# Reading a nanobody interface with acylphosphatase

The starting design is a nanobody (VHH) that sits against helices and strands of an acylphosphatase from Bacteroidota. Its CDR1 loop lies where a helix meets the sheet, while CDR3 runs along a strand.

Target sequence: MEQTISITISGLVQGVYYRHSTKEKALELGISGVVKNLPDGNVHILATGTADQLDELVHWCKQGPPHAKVKSVDVENLERQVFMSFVIQRS

Starting nanobody: EVQLVESGGGLVQPGGSLRLSCAASGFHISRFTYIGWVRRAPGKGEELVARIYPGDGSTSYADSVKGRFTISADISKNTAYLQMNSLRVEDTAVYYCARLIEVLADYGYEIAYWGQGTLVTVSS

A model of the two together, with the target as the first chain:
């Protein structure tokens, strides 16, 4: 059973390959969705997958790529959404 | 609109029990949702008395309430609870349900949403 979550990541998370690393991790896990930078300096993810896949993504988000300094990871459940793949949204 | 509505407060004698409820609307309490109970006593600061992460069922409690209070969540009812046993006069406070954001660096928290609070008075 798949569900959709919103993940908001704060800290030093833009300009450190966070979005590209997120896409790589999501595809590895079989997760679909989108990742983008927000104007406030946060990174935002919409992700659809199984509970186990999403648990692993959320855990990874707390670390991020090597140069990221993650302050917080905030997750909200959303109504289920369907995505064809996992993409980086430039804006 | 996101809302947290607390209920179950009241006047109780020392040694008594109360069960607080927190009904969420505008968002879903899920396995990923940190929920906590924060209390504010007159003339004192805020204290996070209990927190739950439903995904793995992990809980934590302030030392002041450990062994006496139990937090739980019922995802199907979109509701969290605080069972308060062996109440003491120093437990008198307004109790707020809160959706929390974990701050990783210091194992602290930020509050995403507050309820309006429910008053618990412990008095003989």
């Amino acid at each position: 059973m798949e569900q959709t979550i919103s993940i908001t990541i704060s800290g030093l998370v833009q300009g450190v390959y966070y979005r590209h690393s997120t896409k790589e991790k999501a595809l590895e896990l079989g997760i679909s969705g989108v990742v983008k930078n927000l104007p406030d300096g946060n990174v935002h993810i919409l992700a659809t997958g199984t509970a186990d896949q999403l648990d692993e993504l959320v855990h990874w988000c707390k670390q991020g790529p090597p140069h990221a300094k993650v302050k917080s990871v905030d997750v909200e459940n959303l109504e289920r959404q369907v995505f064809m793949s996992f993409v980086i949204q430039r804006s | 609109e996101v809302q947290l509505v607390e209920s179950g407060g009241g006047l109780v004698q020392p040694g008594g029990s109360l069960r607080l409820s927190c009904a969420a609307s505008g968002f879903h309490i899920s396995r990923f949702t940190y929920i906590g109970w924060v209390r504010r006593a007159p003339g004192k600061g805020e204290e996070l008395v209990a927190r739950i992460y439903p995904g793995d069922g992990s809980t934590s409690y302030a030392d002041s309430v450990k062994g006496r209070f139990t937090i739980s969540a019922d995802i199907s009812k979109n509701t969290a609870y605080l069972q308060m046993n062996s109440l003491r006069v120093e437990d008198t406070a307004v109790y707020y349900c809160a959706r929390l954001i974990e701050v990783l660096a210091d194992y602290g928290y930020e509050i995403a949403y507050w309820g309006q609070g429910t008053l618990v008075t412990v008095s003989s």

All structures and changes in binding here come from computation, not experiment. Residues are numbered sequentially along each chain, without an antibody scheme. Each round makes a substitution in the template, meaning the best nanobody so far.

## The charged contacts

Round 1. In CDR1, R31 rests against target A51 and forms a salt bridge with target D55, both in a helix. What does R31K, which keeps the charge, do?

Result: The variant is predicted to bind more weakly, and the template stands. No reliable pose emerges, so we can only suspect that arginine's reach or shape matters.

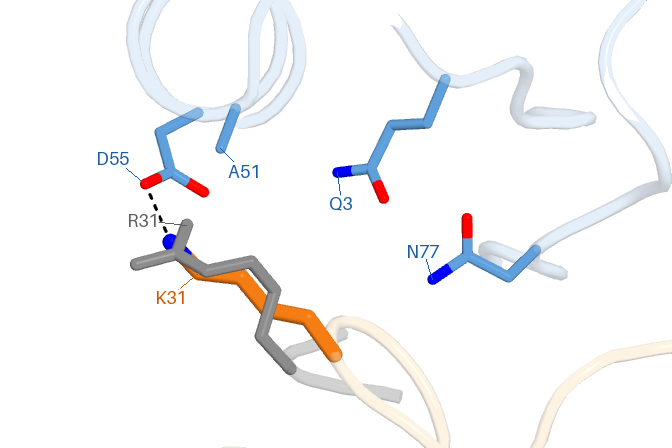
R31K near target Q3, A51, D55 and N77, with the old side chain gray, the new one orange and target residues blue. Each close-up shows one of several predicted models, with close polar atoms joined by dashes; the description keeps to bonds found in a majority of the models.

Round 2. In CDR3, R99 pairs with target D74 and hydrogen-bonds to the backbone of target V75. How does the small, polar serine of R99S compare?

Result: It is predicted to bind more weakly, so R99 stays. The pose is uncertain, but serine probably lacks the charge and length these contacts need.

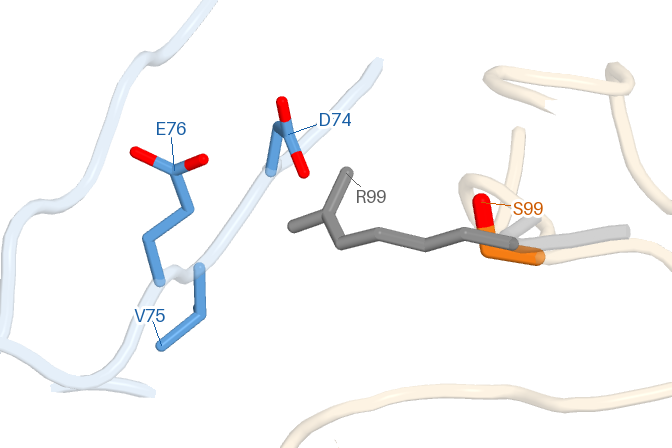
R99S beside target D74, V75 and E76.

Round 3. E102 in CDR3 makes a salt bridge with K62 on the target's helix. What happens when E102G trades that side chain for flexibility?

Result: The design is predicted to bind more weakly and is set aside. Its placement is unclear, though the missing charge pair is a plausible cause.

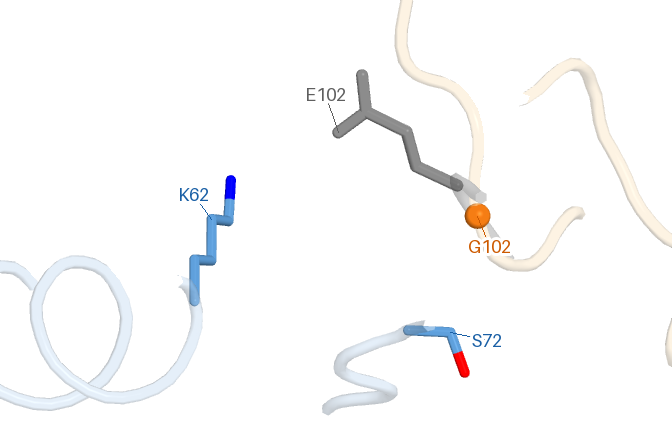
E102G laid onto the earlier design's pose, with target K62 and S72.

## The middle of CDR3

Round 4. The nanobody's A105 has no lasting contact with the target. What follows when A105W puts a large ring system there?

Result: This variant is predicted to bind more tightly and becomes the template. W105 lies against target loop residues G11, K69 and V70 and strand residue K71, and hydrogen-bonds to the V70 backbone. The gain likely comes from covering surface that alanine cannot reach.

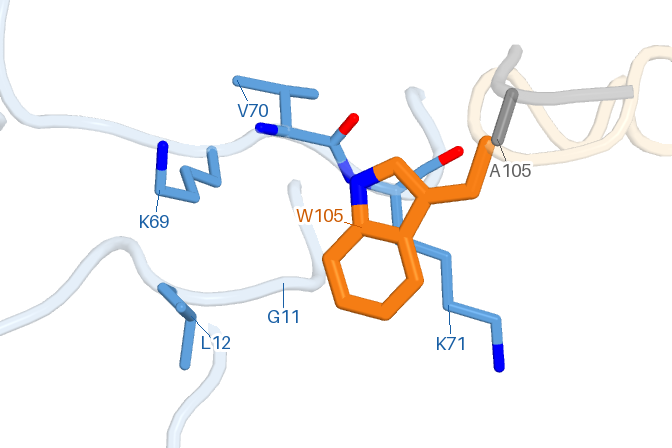
A105W with target G11, L12, K69, V70 and K71.

Round 5. Return to the nanobody's E102, the partner of target K62. Aromatic rings can also associate with lysine, so how does E102F fare?

Result: It is predicted to bind far more weakly, and E102 remains. There is no dependable structure to inspect, but a ring seems a poor replacement for the negative charge.

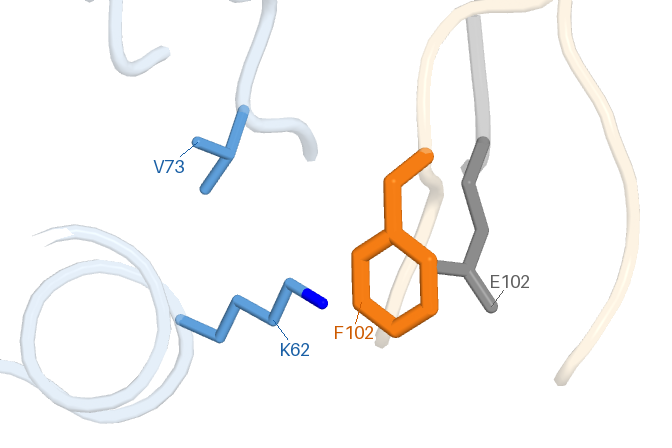
E102F near target K62 and V73.

## The helix and its neighboring strands

Round 6. With W105 in the template, the nanobody's R31 still touches target A51 and pairs with target D55. What does R31K do in this setting?

Result: Again it is predicted to bind more weakly, and arginine stays. This time K31 is seen to keep the salt bridge but lose the A51 contact, suggesting that arginine supplies packing as well as charge.

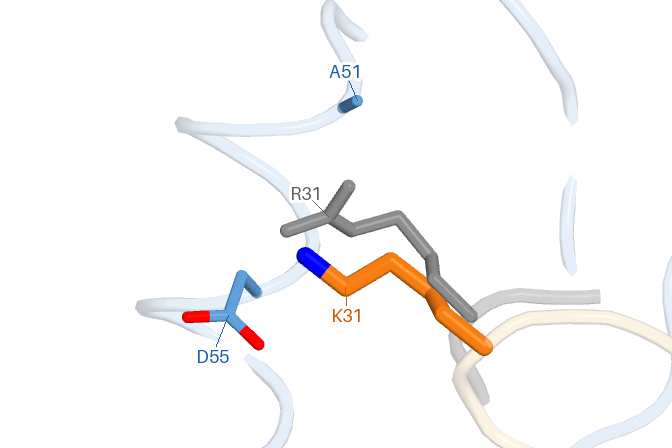
R31K beside target A51 and D55.

Round 7. F32 in CDR1 sits between helix and sheet, among target I5, L54, D55, V58 and V75. What is the effect of trimming it with F32A?

Result: The nanobody is predicted to bind much more weakly, so the template is unchanged. No pose can be trusted, but alanine would presumably leave this largely hydrophobic pocket unfilled.

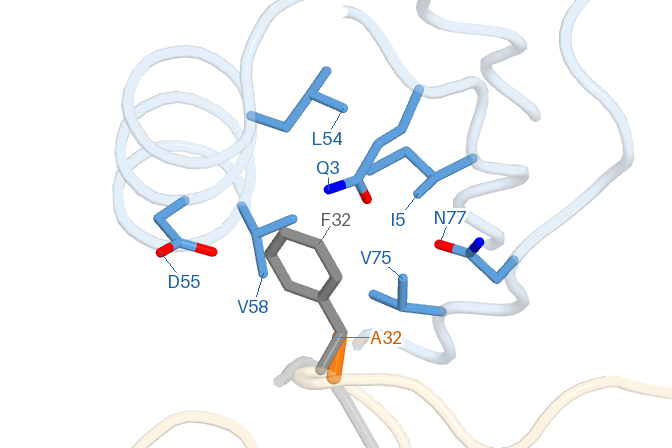
F32A among target residues including I5, L54, D55, V58 and V75.

Round 8. E102Y replaces the acid facing target K62 with a ring bearing a hydroxyl. How does a polar aromatic do here?

Result: This design is predicted to bind far more weakly and is dropped, with its pose unresolved. Glycine, phenylalanine and tyrosine all remove the charge, the likeliest shared cause, and bulk may add to the cost.

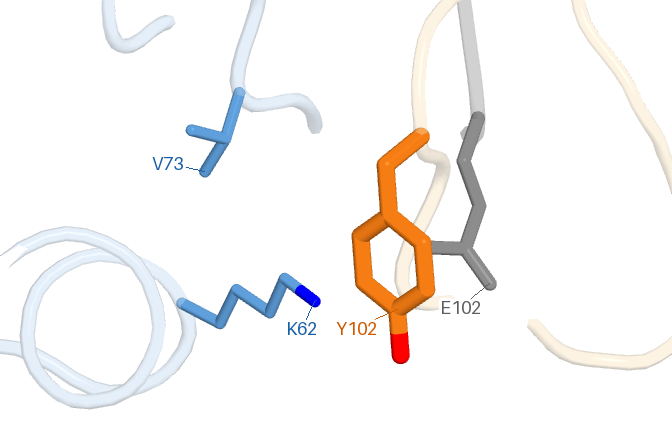
E102Y near target K62 and V73.

Round 9. S30 in CDR1 hydrogen-bonds to N77 on a target strand. What does the larger, nonpolar side chain of S30L bring?

Result: With leucine, the design is predicted to bind more weakly, so serine is kept. L30 touches target N77 without the hydrogen bond, and that amide apparently prefers a polar partner.

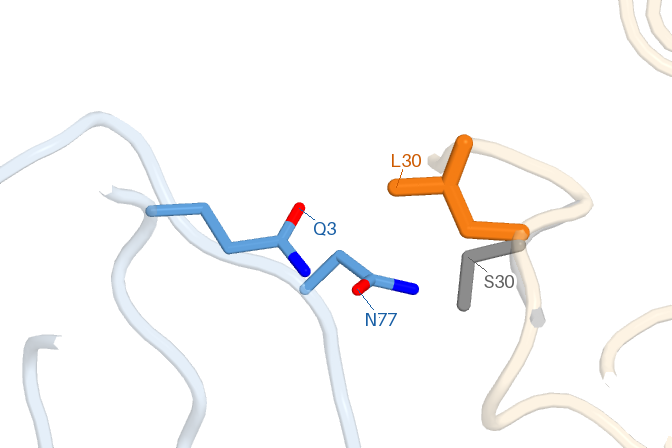
S30L with target Q3 and N77.

## Along CDR3

Round 10. The nanobody's I111 makes no consistent contact with the target. What comes of enlarging it with I111F?

Result: The variant is predicted to bind about as tightly as the template, which stays. F111 finds no steady partner either, so added bulk seems to offer little unless it reaches the target.

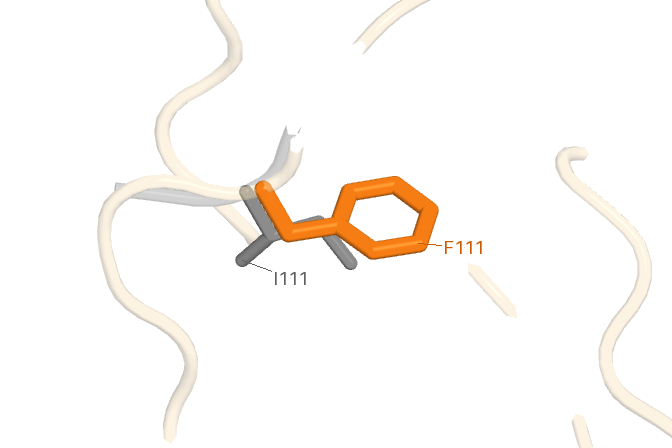
I111F, with no target residue close enough to be drawn.

Round 11. The nanobody's L104 nestles against target K62, V70 and K71, and its backbone hydrogen-bonds to that of K71. How does L104H fit this site?

Result: It is predicted to bind far more weakly, and leucine stays. The model gives no firm placement. Leucine probably suits the valine and the lysines' hydrocarbon stems better than a polar ring does.

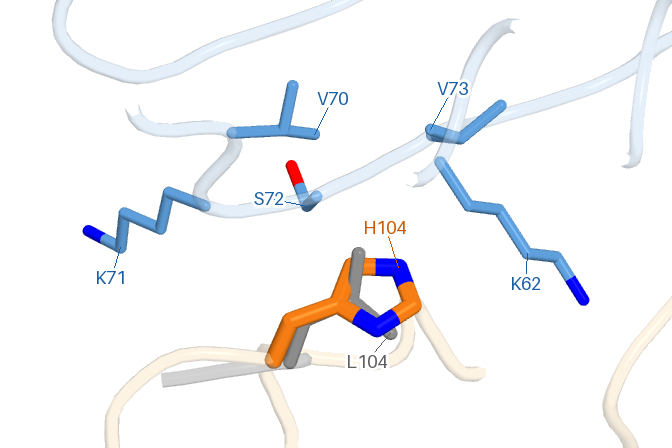
L104H with target K62, V70, K71, S72 and V73.

Round 12. The nanobody's I101 leans on target D74. With an acid as its neighbor, what does the polar substitution I101N do?

Result: The design is predicted to bind much more weakly and is not kept. Without a reliable pose the reason is tentative, but isoleucine's branched, nonpolar shape may help seat the loop.

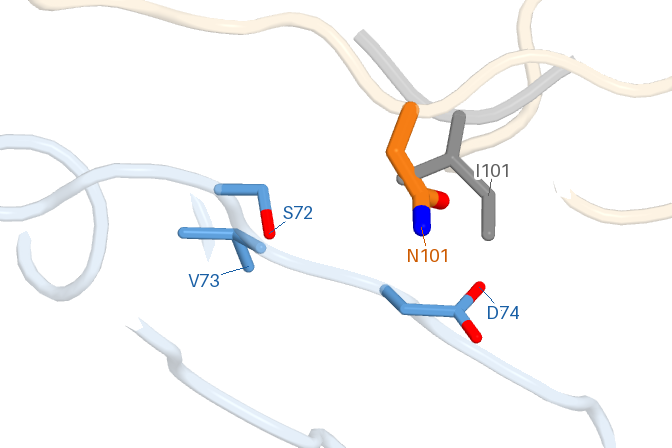
I101N beside target S72, V73 and D74.

## The two ends of the interface

Round 13. At the CDR1 end, R31 meets target A51 and D55. What happens when R31Y offers them a flat ring and a hydroxyl?

Result: The variant is predicted to bind far more weakly, leaving R31 in place. Its pose is uncertain, but tyrosine gives up the charge that lysine preserves, which may explain the larger loss.

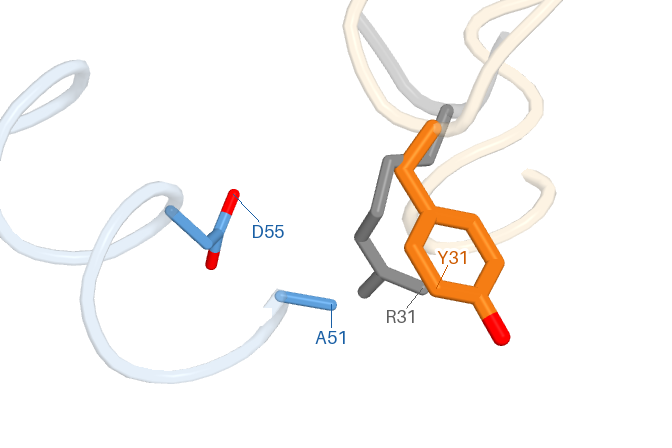
R31Y beside target A51 and D55.

Round 14. At the CDR3 end, W105 covers target G11, K69, V70 and K71 and bonds to the V70 backbone. How does another aromatic, W105Y, compare?

Result: It is predicted to bind more weakly, so tryptophan remains. Y105 touches only target V70 and K71, without the hydrogen bond. Tryptophan's broader ring and its NH group probably both contribute.

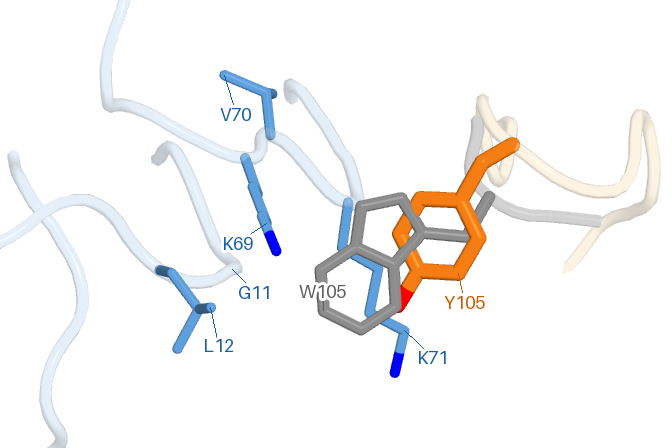
W105Y with target G11, L12, K69, V70 and K71.

Round 15. Nearby, the nanobody's V103 rests on target K71. What does lengthening it with V103M do?

Result: The nanobody is predicted to bind more weakly, and valine stays. M103 reaches target S72 as well as K71, but the salt bridge between nanobody E110 and target K71 disappears. That loss may outweigh the added contact.

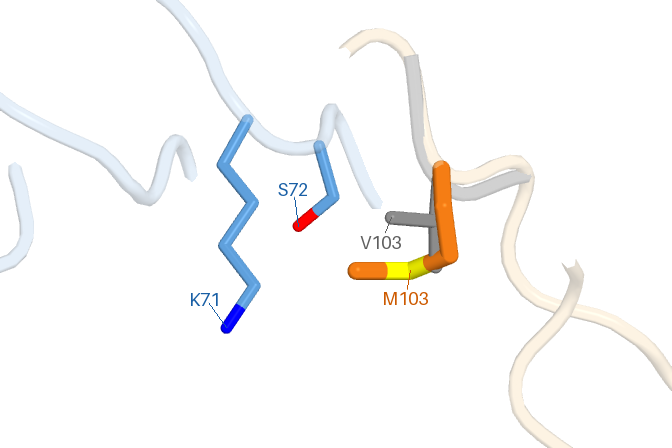
V103M near target K71 and S72.

Round 16. Back in CDR1, F32 occupies the pocket of target I5, L54, D55, V58 and V75. How does the pocket respond to F32W?

Result: The variant is predicted to bind more tightly and takes over as the template. W32 keeps those contacts, extends to target Q3 and N77, and hydrogen-bonds to target D55. The indole likely fills the pocket more fully while offering its NH to the acid.

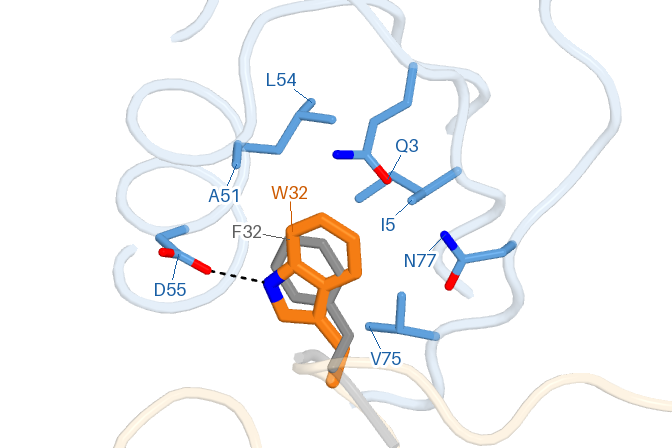
F32W among target Q3, I5, A51, L54, D55, V75 and N77.

## The acidic strand

Round 17. The nanobody's R99 still pairs with target D74 and bonds to the backbone of target V75. What does R99Y, large but neutral, do?

Result: It is predicted to bind far more weakly, and the template holds. Y99 hydrogen-bonds to target D74, but the salt bridge and backbone bond are gone. Together with serine, this points to a need for positive charge.

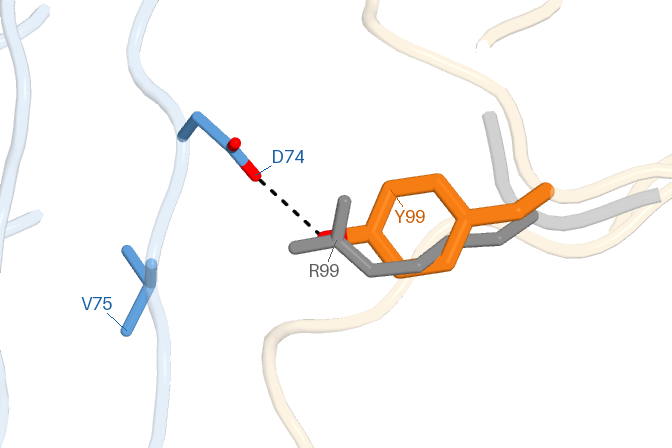
R99Y beside target D74 and V75.

Round 18. R99K presents the same target partners, D74 and V75, with a compact amine in place of arginine's flat guanidinium. Which way does binding move?

Result: The design is predicted to bind more tightly and becomes the template. K99 forms salt bridges with target D74 and E76 and keeps the V75 backbone bond, while nanobody Y113 gains a hydrogen bond to target E76. Lysine seems to place its charge where both acids can share it.

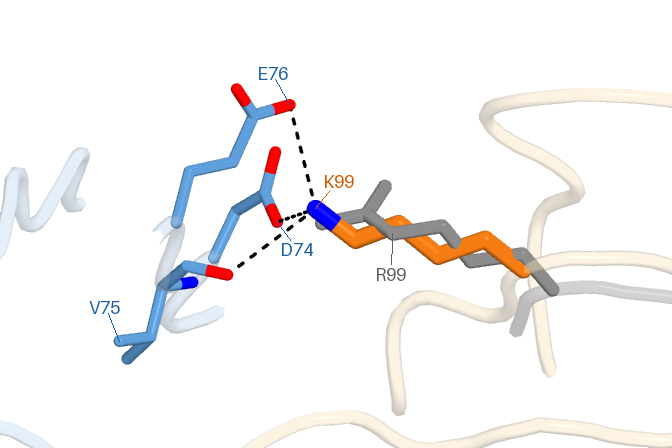
R99K beside target D74, V75 and E76.

Round 19. The nanobody's I101 also touches target D74. What happens when I101R brings another positive charge to this strand?

Result: The variant is predicted to bind much more weakly, so I101 stays. R101 touches target S72 and forms a salt bridge with target D74, but nanobody K99 loses its own bridge to D74, and nanobody Y113 its bond to target E76. Arginine appears to compete with that network and, like asparagine, to sacrifice isoleucine's nonpolar fit.

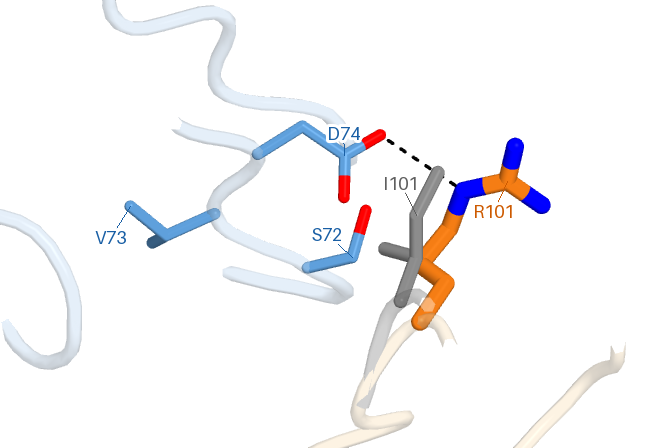
I101R beside target S72, V73 and D74.

## The whole interface

The best design in the series carries F32W/R99K/A105W. It is predicted to bind far more tightly than the start, and its interface is modelled with confidence.

Final nanobody: EVQLVESGGGLVQPGGSLRLSCAASGFHISRWTYIGWVRRAPGKGEELVARIYPGDGSTSYADSVKGRFTISADISKNTAYLQMNSLRVEDTAVYYCAKLIEVLWDYGYEIAYWGQGTLVTVSS

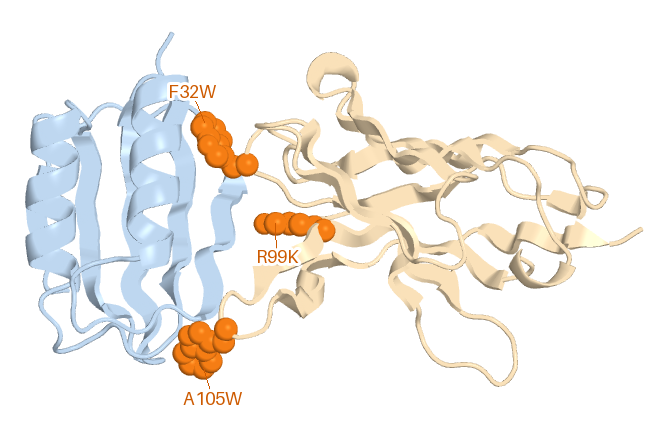
The final complex, with the target pale blue, the nanobody pale orange and the F32W/R99K/A105W side chains as orange spheres.

What, then, does this target want from a binder? The predictions favor a tryptophan toward each end of the interface, combining broad packing with a hydrogen bond. Nanobody W32 fills the pocket between helix and sheet, and W105 covers the target's loops around G11 and V70.

They also favor particular charged partners: arginine at 31 for target D55, lysine at 99 for target D74 and E76, and glutamate at 102 for target K62. Arginine and lysine are not interchangeable, since the same swap is predicted to weaken binding at 31 and tighten it at 99. Around these, the nanobody does best with a small hydrogen-bonding serine at 30 and branched, nonpolar side chains at 101, 103 and 104.

The predictions argue against shrinking the nanobody's residue 32, removing the charge at 31, 99 or 102, or making 101 or 104 polar. They also disfavor new contacts that cost existing ones, such as the salt bridges from nanobody K99 to target D74 and from nanobody E110 to target K71.